Client: How does a small helical protein grip a site that mixes greasy and aromatic side chains with charged groups and exposed loop backbone? My target is a bacterial lipocalin family protein.

Target sequence: MRSSLAVVRPGPSLVAALVAATLAACSASRPPAAPCPATPSTPAVTPAATPAAMPTAISPATLQGAWVVDLRGAPGDEPYTQPFVVEAVDETARSLRGSFYNSEISWSRFNTAWGKLVITFITSDGQGEYVHTATLEGDTLVGSSTAQHRNLLVPWTATRAP

Starting binder, 69 residues: NEEEELLEELTEEERREYREERRKLLRAIRQALRSRGSPEALLKVIMARMAFRNLVKNLRRRVRRRRAQ

Co-folded model of the target and the binder:
């Protein structure tokens, strides 16, 4: 009799129209990569380069657990959050299992060889693949998601769930 | 309808998950309308719609798994 989708008051057409406009705006001109910052303020070596100071907490196992991903565009904006759940970390395969935005991770890798924990993983929205990358900066994952089929690049941060 | 049938087979916790993700999607849509479709707001709608669709797919899979037991 009545479709359950009719109960969703905002029409799907409004969402589709907004999505199309976003994709077009995202494909607008982008400047070439800027040259290296022209003025390093201090050419002098900072004493912060302590070779033994790399945190012993660079352990891929610290990824395990729940994270809150935040798509806040500007610092003053209201938070918009979604889950990233790492169910397991396989140190032998250098991979992780879990979900991102409620989508199962189909493939992943991590790398600790450059003194940072860098991760990459793939999810799907049923139409194509999203590639996500992030680096652990202190207690925060700083990353981005790209989807060629959506002409989409979205930066994000993630912090541990309480 | 399919949505009502799904909701009837969900646990209370699963219904809460569904309502929360639906609220997030509706919030993203309202924000995009208030900003007159700013590119940032539209990208949030894309991601929110994906998250909601993925949740519904996962919930349907859980229901199917329970039926097979």
């Amino acid at each position: 009799m009545r479709s359950s989708l009719a109960v969703v008051r905002p029409g799907p057409s409004l969402v589709a129209a907004l999505v199309a406009a976003t994709l077009a705006a995202c494909s607008a001109s982008r400047p070439p990569a800027a040259p290296c910052p022209a003025t390093p303020s201090t050419p002098a070596v900072t004493p912060a380069a302590t070779p033994a100071a790399m945190p012993t907490a660079i352990s891929p196992a610290t990824l395990q657990g729940a994270w809150v991903v935040d798509l806040r565009g500007a610092p003053g904006d209201e938070p918009y959050t979604q889950p990233f759940v790492v169910e397991a970390v396989d140190e032998t395969a250098r991979s992780l299992r879990g979900s991102f935005y409620n989508s199962e991770i189909s493939w992943s890798r991590f790398n600790t060889a450059w003194g940072k924990l860098v991760i990459t993983f793939i999810t799907s929205d049923g139409q194509g693949e999203y590639v996500h990358t992030a680096t652990l900066e202190g207690d925060t994952l700083v990353g981005s998601s790209t989807a060629q089929h959506r002409n989409l690049l979205v930066p994000w941060t993630a912090t541990r769930a309480p | 309808n399919e949505e009502e049938e799904l909701l009837e087979e969900l646990t209370e916790e699963e219904r809460r998950e569904y309502r929360e993700e639906r609220r997030k999607l509706l919030r993203a849509i309202r924000q995009a309308l208030r900003s007159r479709g700013s590119p940032e707001a539209l990208l949030k709608v894309i991601m929110a719609r994906m998250a909601f669709r993925n949740l519904v797919k996962n919930l349907r899979r859980r229901v199917r798994r329970r039926r097979a037991q």

Consultant: It has to cover nonpolar surface while finding partners for the polar groups it buries, all without crowding. Every structure here is a computer model, and the effects on binding are predicted from those models rather than measured. The starting binder, our first incumbent, has no reliably modelled position on the target.

Client: In what direction, if any, would the binder mutation A48V move predicted binding?

Consultant: Downward. Valine adds branched bulk to the binder's third helix, which might crowd a neighbor or strain the helix. Neither version docks reliably, so that is only a guess.

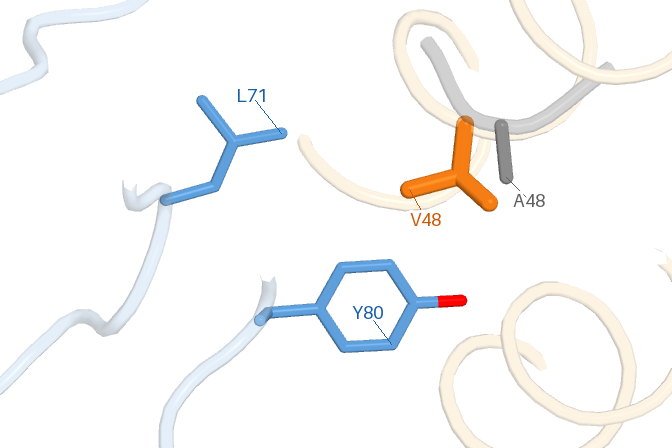
A48V near target Leu71 and Tyr80, with the old side chain gray, the new one orange and target residues blue. Dashes in these pictures mark polar contacts in a single prediction; the text follows the consensus of the predictions, so the two can differ.

Client: Are L42H and R53Y tolerated together without loss of affinity?

Consultant: No, predicted affinity drops. The third helix trades a greasy leucine for polar histidine and a charged arginine for tyrosine. With no dependable placement, I can't blame either one.

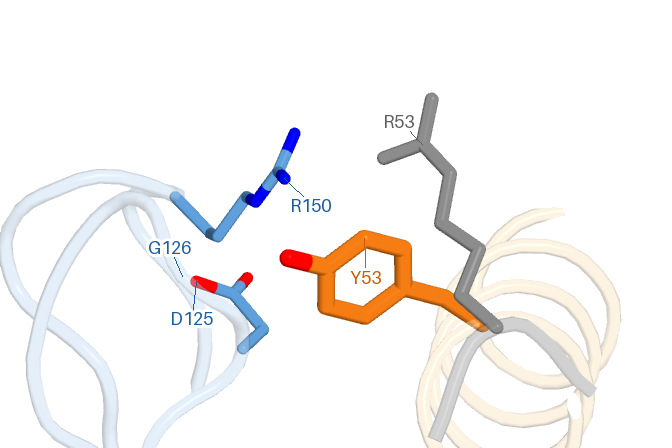
R53Y with target Asp125, Gly126 and Arg150.

Client: How does A28Q alter the interaction?

Consultant: It is predicted to diminish it. A methyl group on the second helix becomes a longer, polar side chain, but the docking stays too uncertain to show why that hurts.

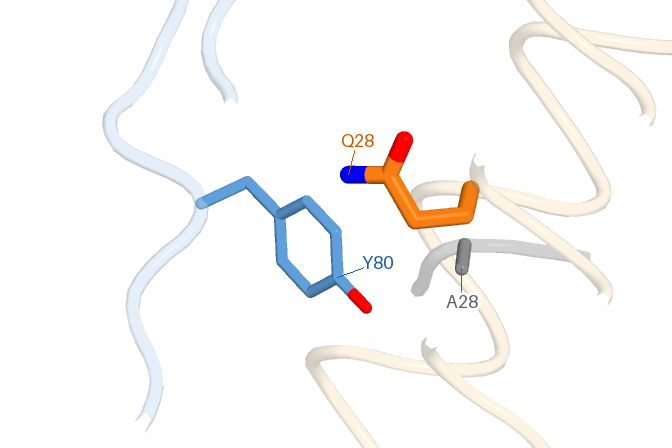
A28Q with target Tyr80.

Client: Does K44G undermine the incumbent?

Consultant: Yes, in the prediction. Glycine removes a positive charge and may loosen the third helix, though there are no trustworthy contacts to test that idea against.

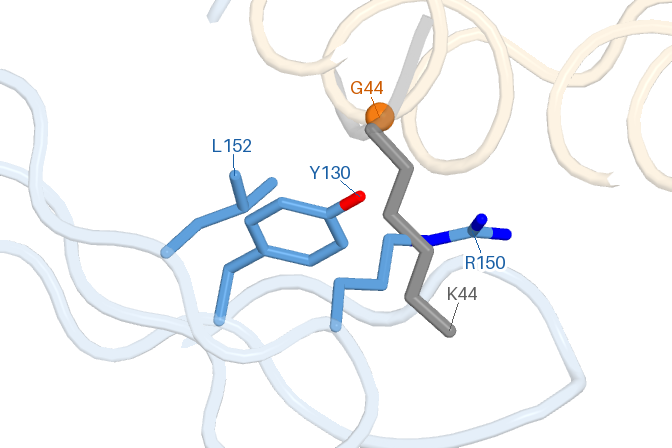
K44G with target Tyr130, Arg150 and Leu152, the old binder superimposed on the new pose.

Client: Which way would K24E with G37F move binding?

Consultant: Downward, by the computation. One reverses a charge on the second helix, and the other puts a large ring in a flexible loop position. The binder still finds no settled site, so the cause is unresolved.

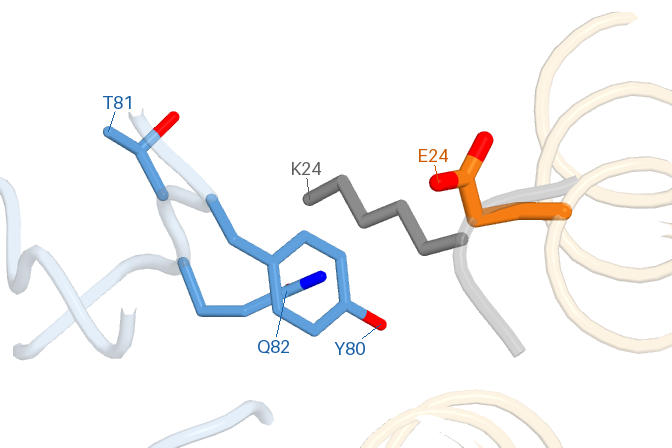
K24E with target Tyr80, Thr81 and Gln82.

Client: Can the binder take E2A and E40P without losing affinity?

Consultant: No, a loss is expected. Both remove negative charges, from the first and third helices respectively, and proline also constrains the backbone. The placement remains too doubtful to separate their effects.

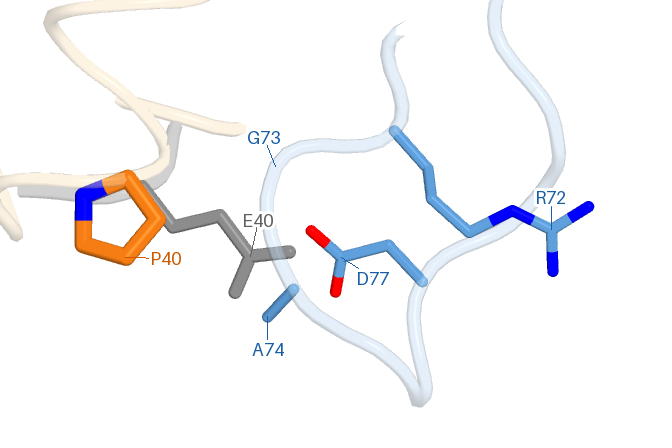
E40P with target Arg72, Gly73, Ala74 and Asp77.

Client: What do N1H and N54T do to the interaction?

Consultant: The modelled interaction is diminished. Histidine changes the binder's free end, while threonine brings a branched side chain into the third helix. No credible interface emerges to explain the result.

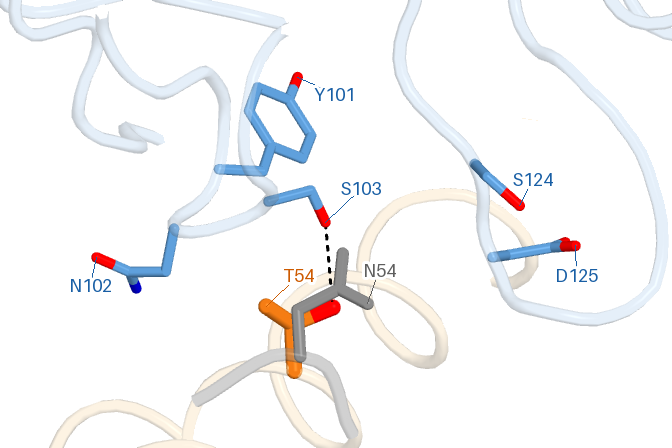
N54T with target Tyr101, Asn102, Ser103, Ser124 and Asp125.

Client: Does A48G undercut the incumbent?

Consultant: No, it improves predicted binding and becomes the incumbent. The binder now takes a definite position, with its Gly48 just grazing target Tyr80. Glycine does better than alanine here and valine does worse, so I infer that space is tight. Dropping the methyl may let the third helix lie closer, which would be worth glycine's usual cost in helix stability.

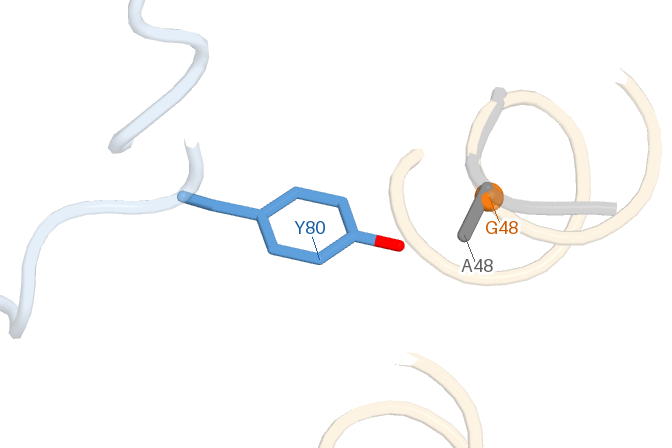
A48G with target Tyr80.

Client: With Gly48 in place, where would L43Y move binding?

Consultant: Predicted binding goes down. In the incumbent, Leu43 on the third helix rests against target Leu152 and Val154, a natural match of greasy side chains. With tyrosine the docking becomes uncertain again. Perhaps the larger ring is hard to accommodate in this particular setting.

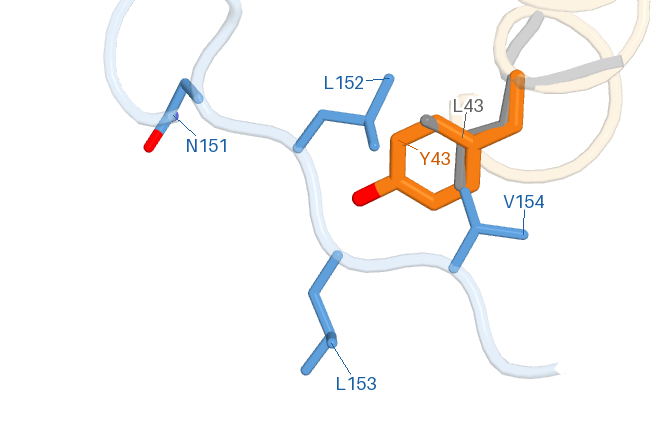
L43Y with target Asn151, Leu152, Leu153 and Val154, the variant superimposed on the earlier pose.

Client: Is E40A tolerated?

Consultant: No, computed affinity is lost. Binder Glu40 sits close to target Asp77, a like charge, but also hydrogen-bonds to the backbone of target Gly73. Alanine can neither repel the one nor make that side-chain bond to the other, and the binder loses its defined position. The bond may matter more than the repulsion at this stage.

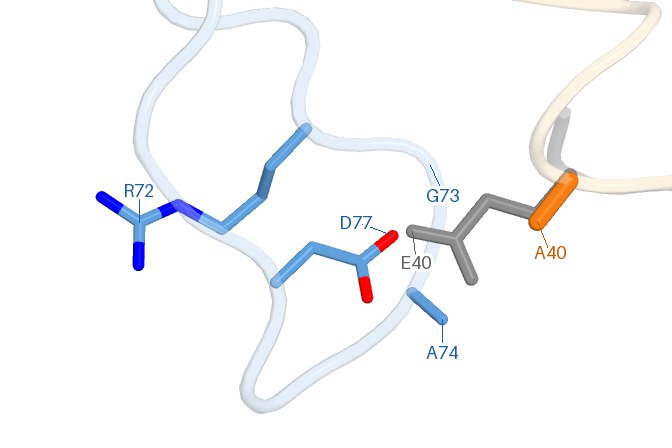
E40A with target Arg72, Gly73, Ala74 and Asp77.

Client: How does L43Y combined with N54G alter the interaction?

Consultant: The predicted interaction is enhanced, and both mutations join the incumbent. Binder Tyr43 covers target Leu152 and Val154, as leucine does. Binder Asn54 hydrogen-bonds to the backbone of target Tyr101 and presses against Asn102 and Ser103, whereas glycine gives up the bond and only skims the latter residues. Elsewhere, binder Ile46 gains contact with target Arg150, and binder Arg53 settles against target Asp125, hydrogen-bonding to its backbone.

Client: Which mutation deserves the credit?

Consultant: L43Y alone does worse on the same background, so N54G appears to make the difference, perhaps by giving the helix room to reseat. But N54G is never tried alone, and the gain may need both.

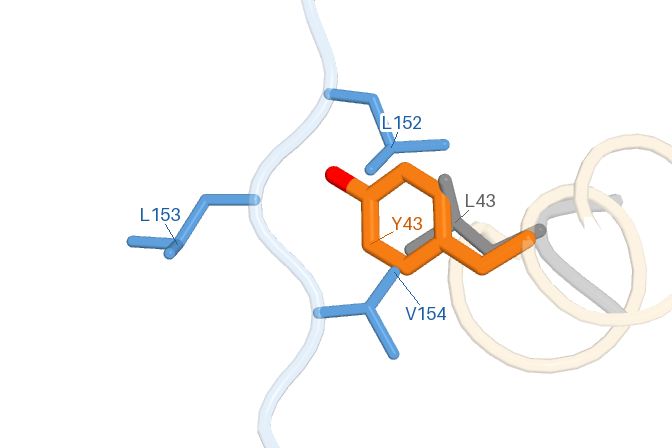
L43Y with target Leu152, Leu153 and Val154.

Client: Do R53Y and N58D undermine what the incumbent does well?

Consultant: Yes, severely, according to the prediction. Binder Arg53 bonds to the backbone of target Asp125, and binder Asn58, further along the third helix, to that of target Asn102. The variant has no reliable placement. Tyrosine lacks arginine's charge and flexible reach, and aspartate lacks asparagine's hydrogen-bond donor, so either could be responsible.

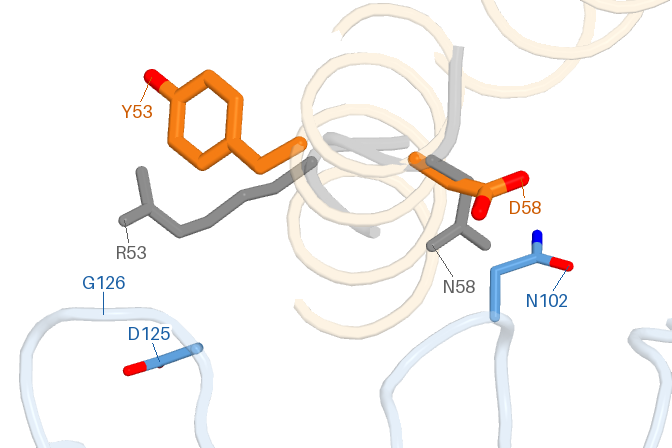
R53Y and N58D with target Asn102, Asp125 and Gly126, the variant superimposed on the earlier pose.

Client: In what direction would K24G with M47I move binding?

Consultant: Downward in the model. Binder Lys24 lies against target Tyr80 and hydrogen-bonds to the Thr81 backbone, while glycine keeps no lasting contact. Binder Met47 nestles among target Leu71, Tyr101, Tyr130 and Leu152, while the shorter, branched isoleucine reaches only Leu71 and Tyr101.

The binder also shifts. Its Tyr43 gains hydrogen bonds to the backbone of target Leu71 and Gly73, but its Ala28 leaves target Tyr80, its Ile46 leaves Leu152, and its Arg53 loses the Asp125 bond. The new bonds apparently can't make up for this, and either mutation could contribute.

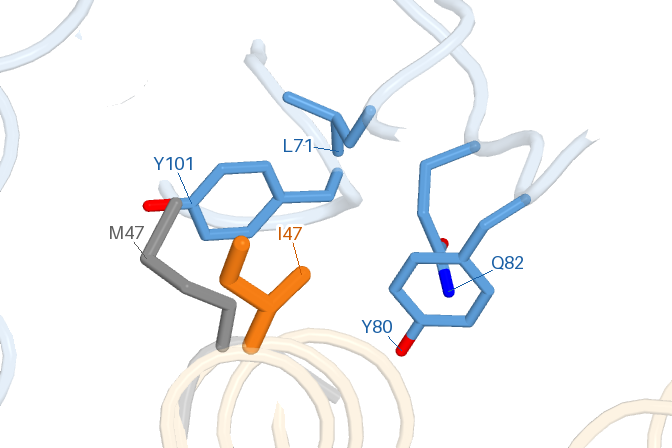
M47I with target Leu71, Tyr80, Gln82 and Tyr101, the old binder superimposed on the new pose.

Client: Are A51V and R53Q tolerated?

Consultant: No, predicted affinity falls sharply, and the docking is no longer dependable. Binder Ala51, on the third helix, fits against target Gln82 and Tyr101, close enough for its backbone to hydrogen-bond to Asn102. Valine may be too bulky there. Glutamine, shorter than arginine and neutral, may also fail to hold target Asp125. The two effects can't be separated.

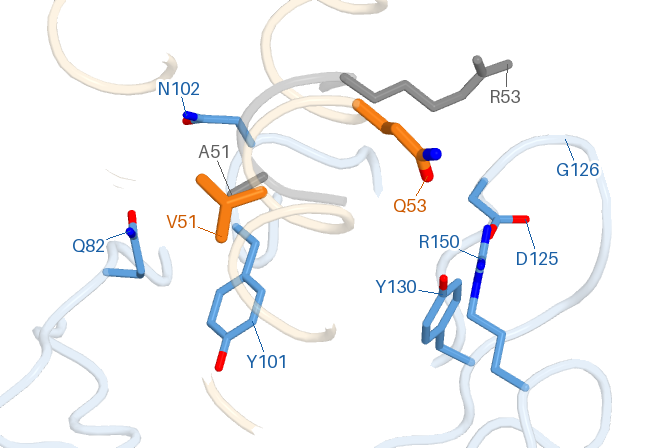
A51V and R53Q with target Gln82, Tyr101, Asn102, Asp125, Gly126, Tyr130 and Arg150.

Client: How does M50Y change the interaction?

Consultant: It greatly enhances the predicted interaction and becomes the incumbent. Binder Met50, on the third helix, touches target Tyr101, Asp125 and Tyr130. Tyrosine keeps those neighbors, adds Ser103, and hydrogen-bonds to Thr123 and the Phe100 backbone. This spot seems to suit a ring with a polar tip, which can fill space and satisfy polar groups at once. Binder Lys24 loses its contact with target Tyr80, apparently a small price.

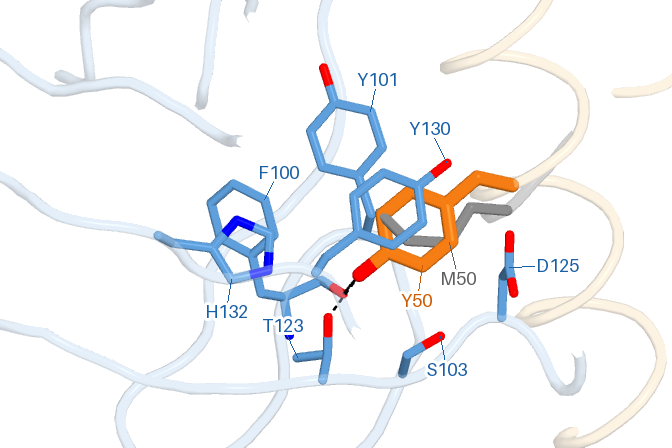
M50Y with target Phe100, Tyr101, Ser103, Thr123, Asp125, Tyr130 and His132.

Client: Does N58Y undermine the incumbent?

Consultant: Yes, predicted binding is far weaker, and the placement becomes uncertain. Binder Asn58 hydrogen-bonds to the backbone of target Asn102, and a long aromatic side chain probably can't reproduce that geometry. A need for a compact amide would also fit the result for the pair containing N58D.

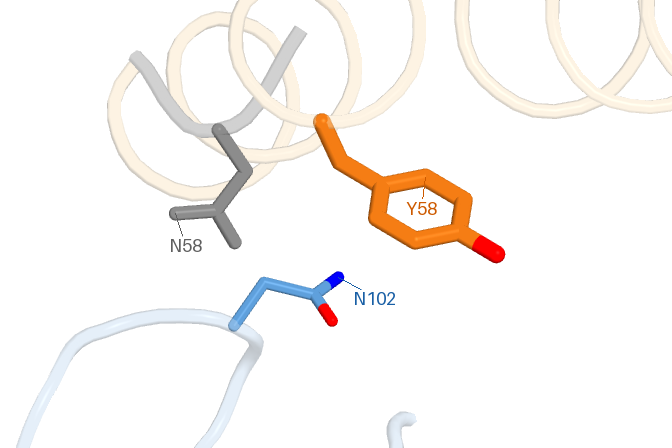
N58Y with target Asn102.

Client: Which design is best overall?

Consultant: The one carrying L43Y, A48G, M50Y and N54G. It is predicted to bind far better than the start, with a confidently modelled interface.

Its sequence: NEEEELLEELTEEERREYREERRKLLRAIRQALRSRGSPEALYKVIMGRYAFRGLVKNLRRRVRRRRAQ

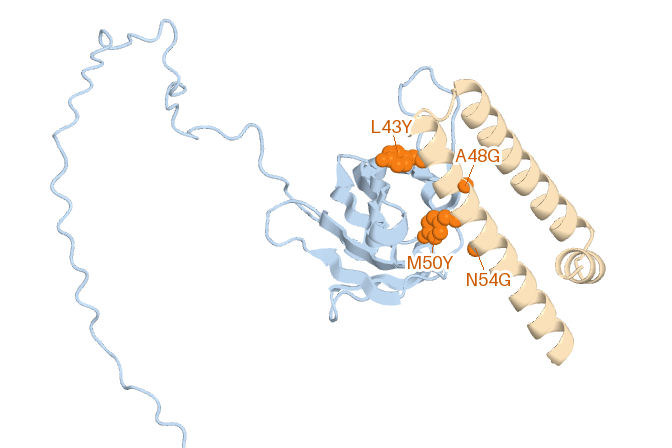
The final complex, with the target pale blue, the binder pale orange and side chains that differ from the start as orange spheres.

Client: So what does this target want from a binder?

Consultant: The predictions favor a closely seated third helix. Binder Tyr50 has the clearest support, setting its ring against target Tyr101 and Tyr130 and bonding to Thr123 and the Phe100 backbone. Beside it, binder Tyr43, Ile46 and the long, flexible Met47 supply nonpolar surface for the patch around target Leu152 and Val154.

Small residues appear to allow that approach: glycine at binder position 48, glycine at 54 in the company of Tyr43, and probably alanine at 51. Binder Ala28 and Lys44 lie against target Tyr80. Polar side chains secure the edges, with binder Glu21 bonding to target Gln82, Lys24 to the Thr81 backbone, and Asn58 to the Asn102 backbone.

The predictions argue against added bulk at 48 or 58, and probably at 51. Every design replacing binder Arg53 also fares worse, though always alongside another mutation. Be wary of removing a side chain that bonds to target backbone just to relieve a repulsion, as with Glu40, and judge each mutation in its context, as L43Y shows.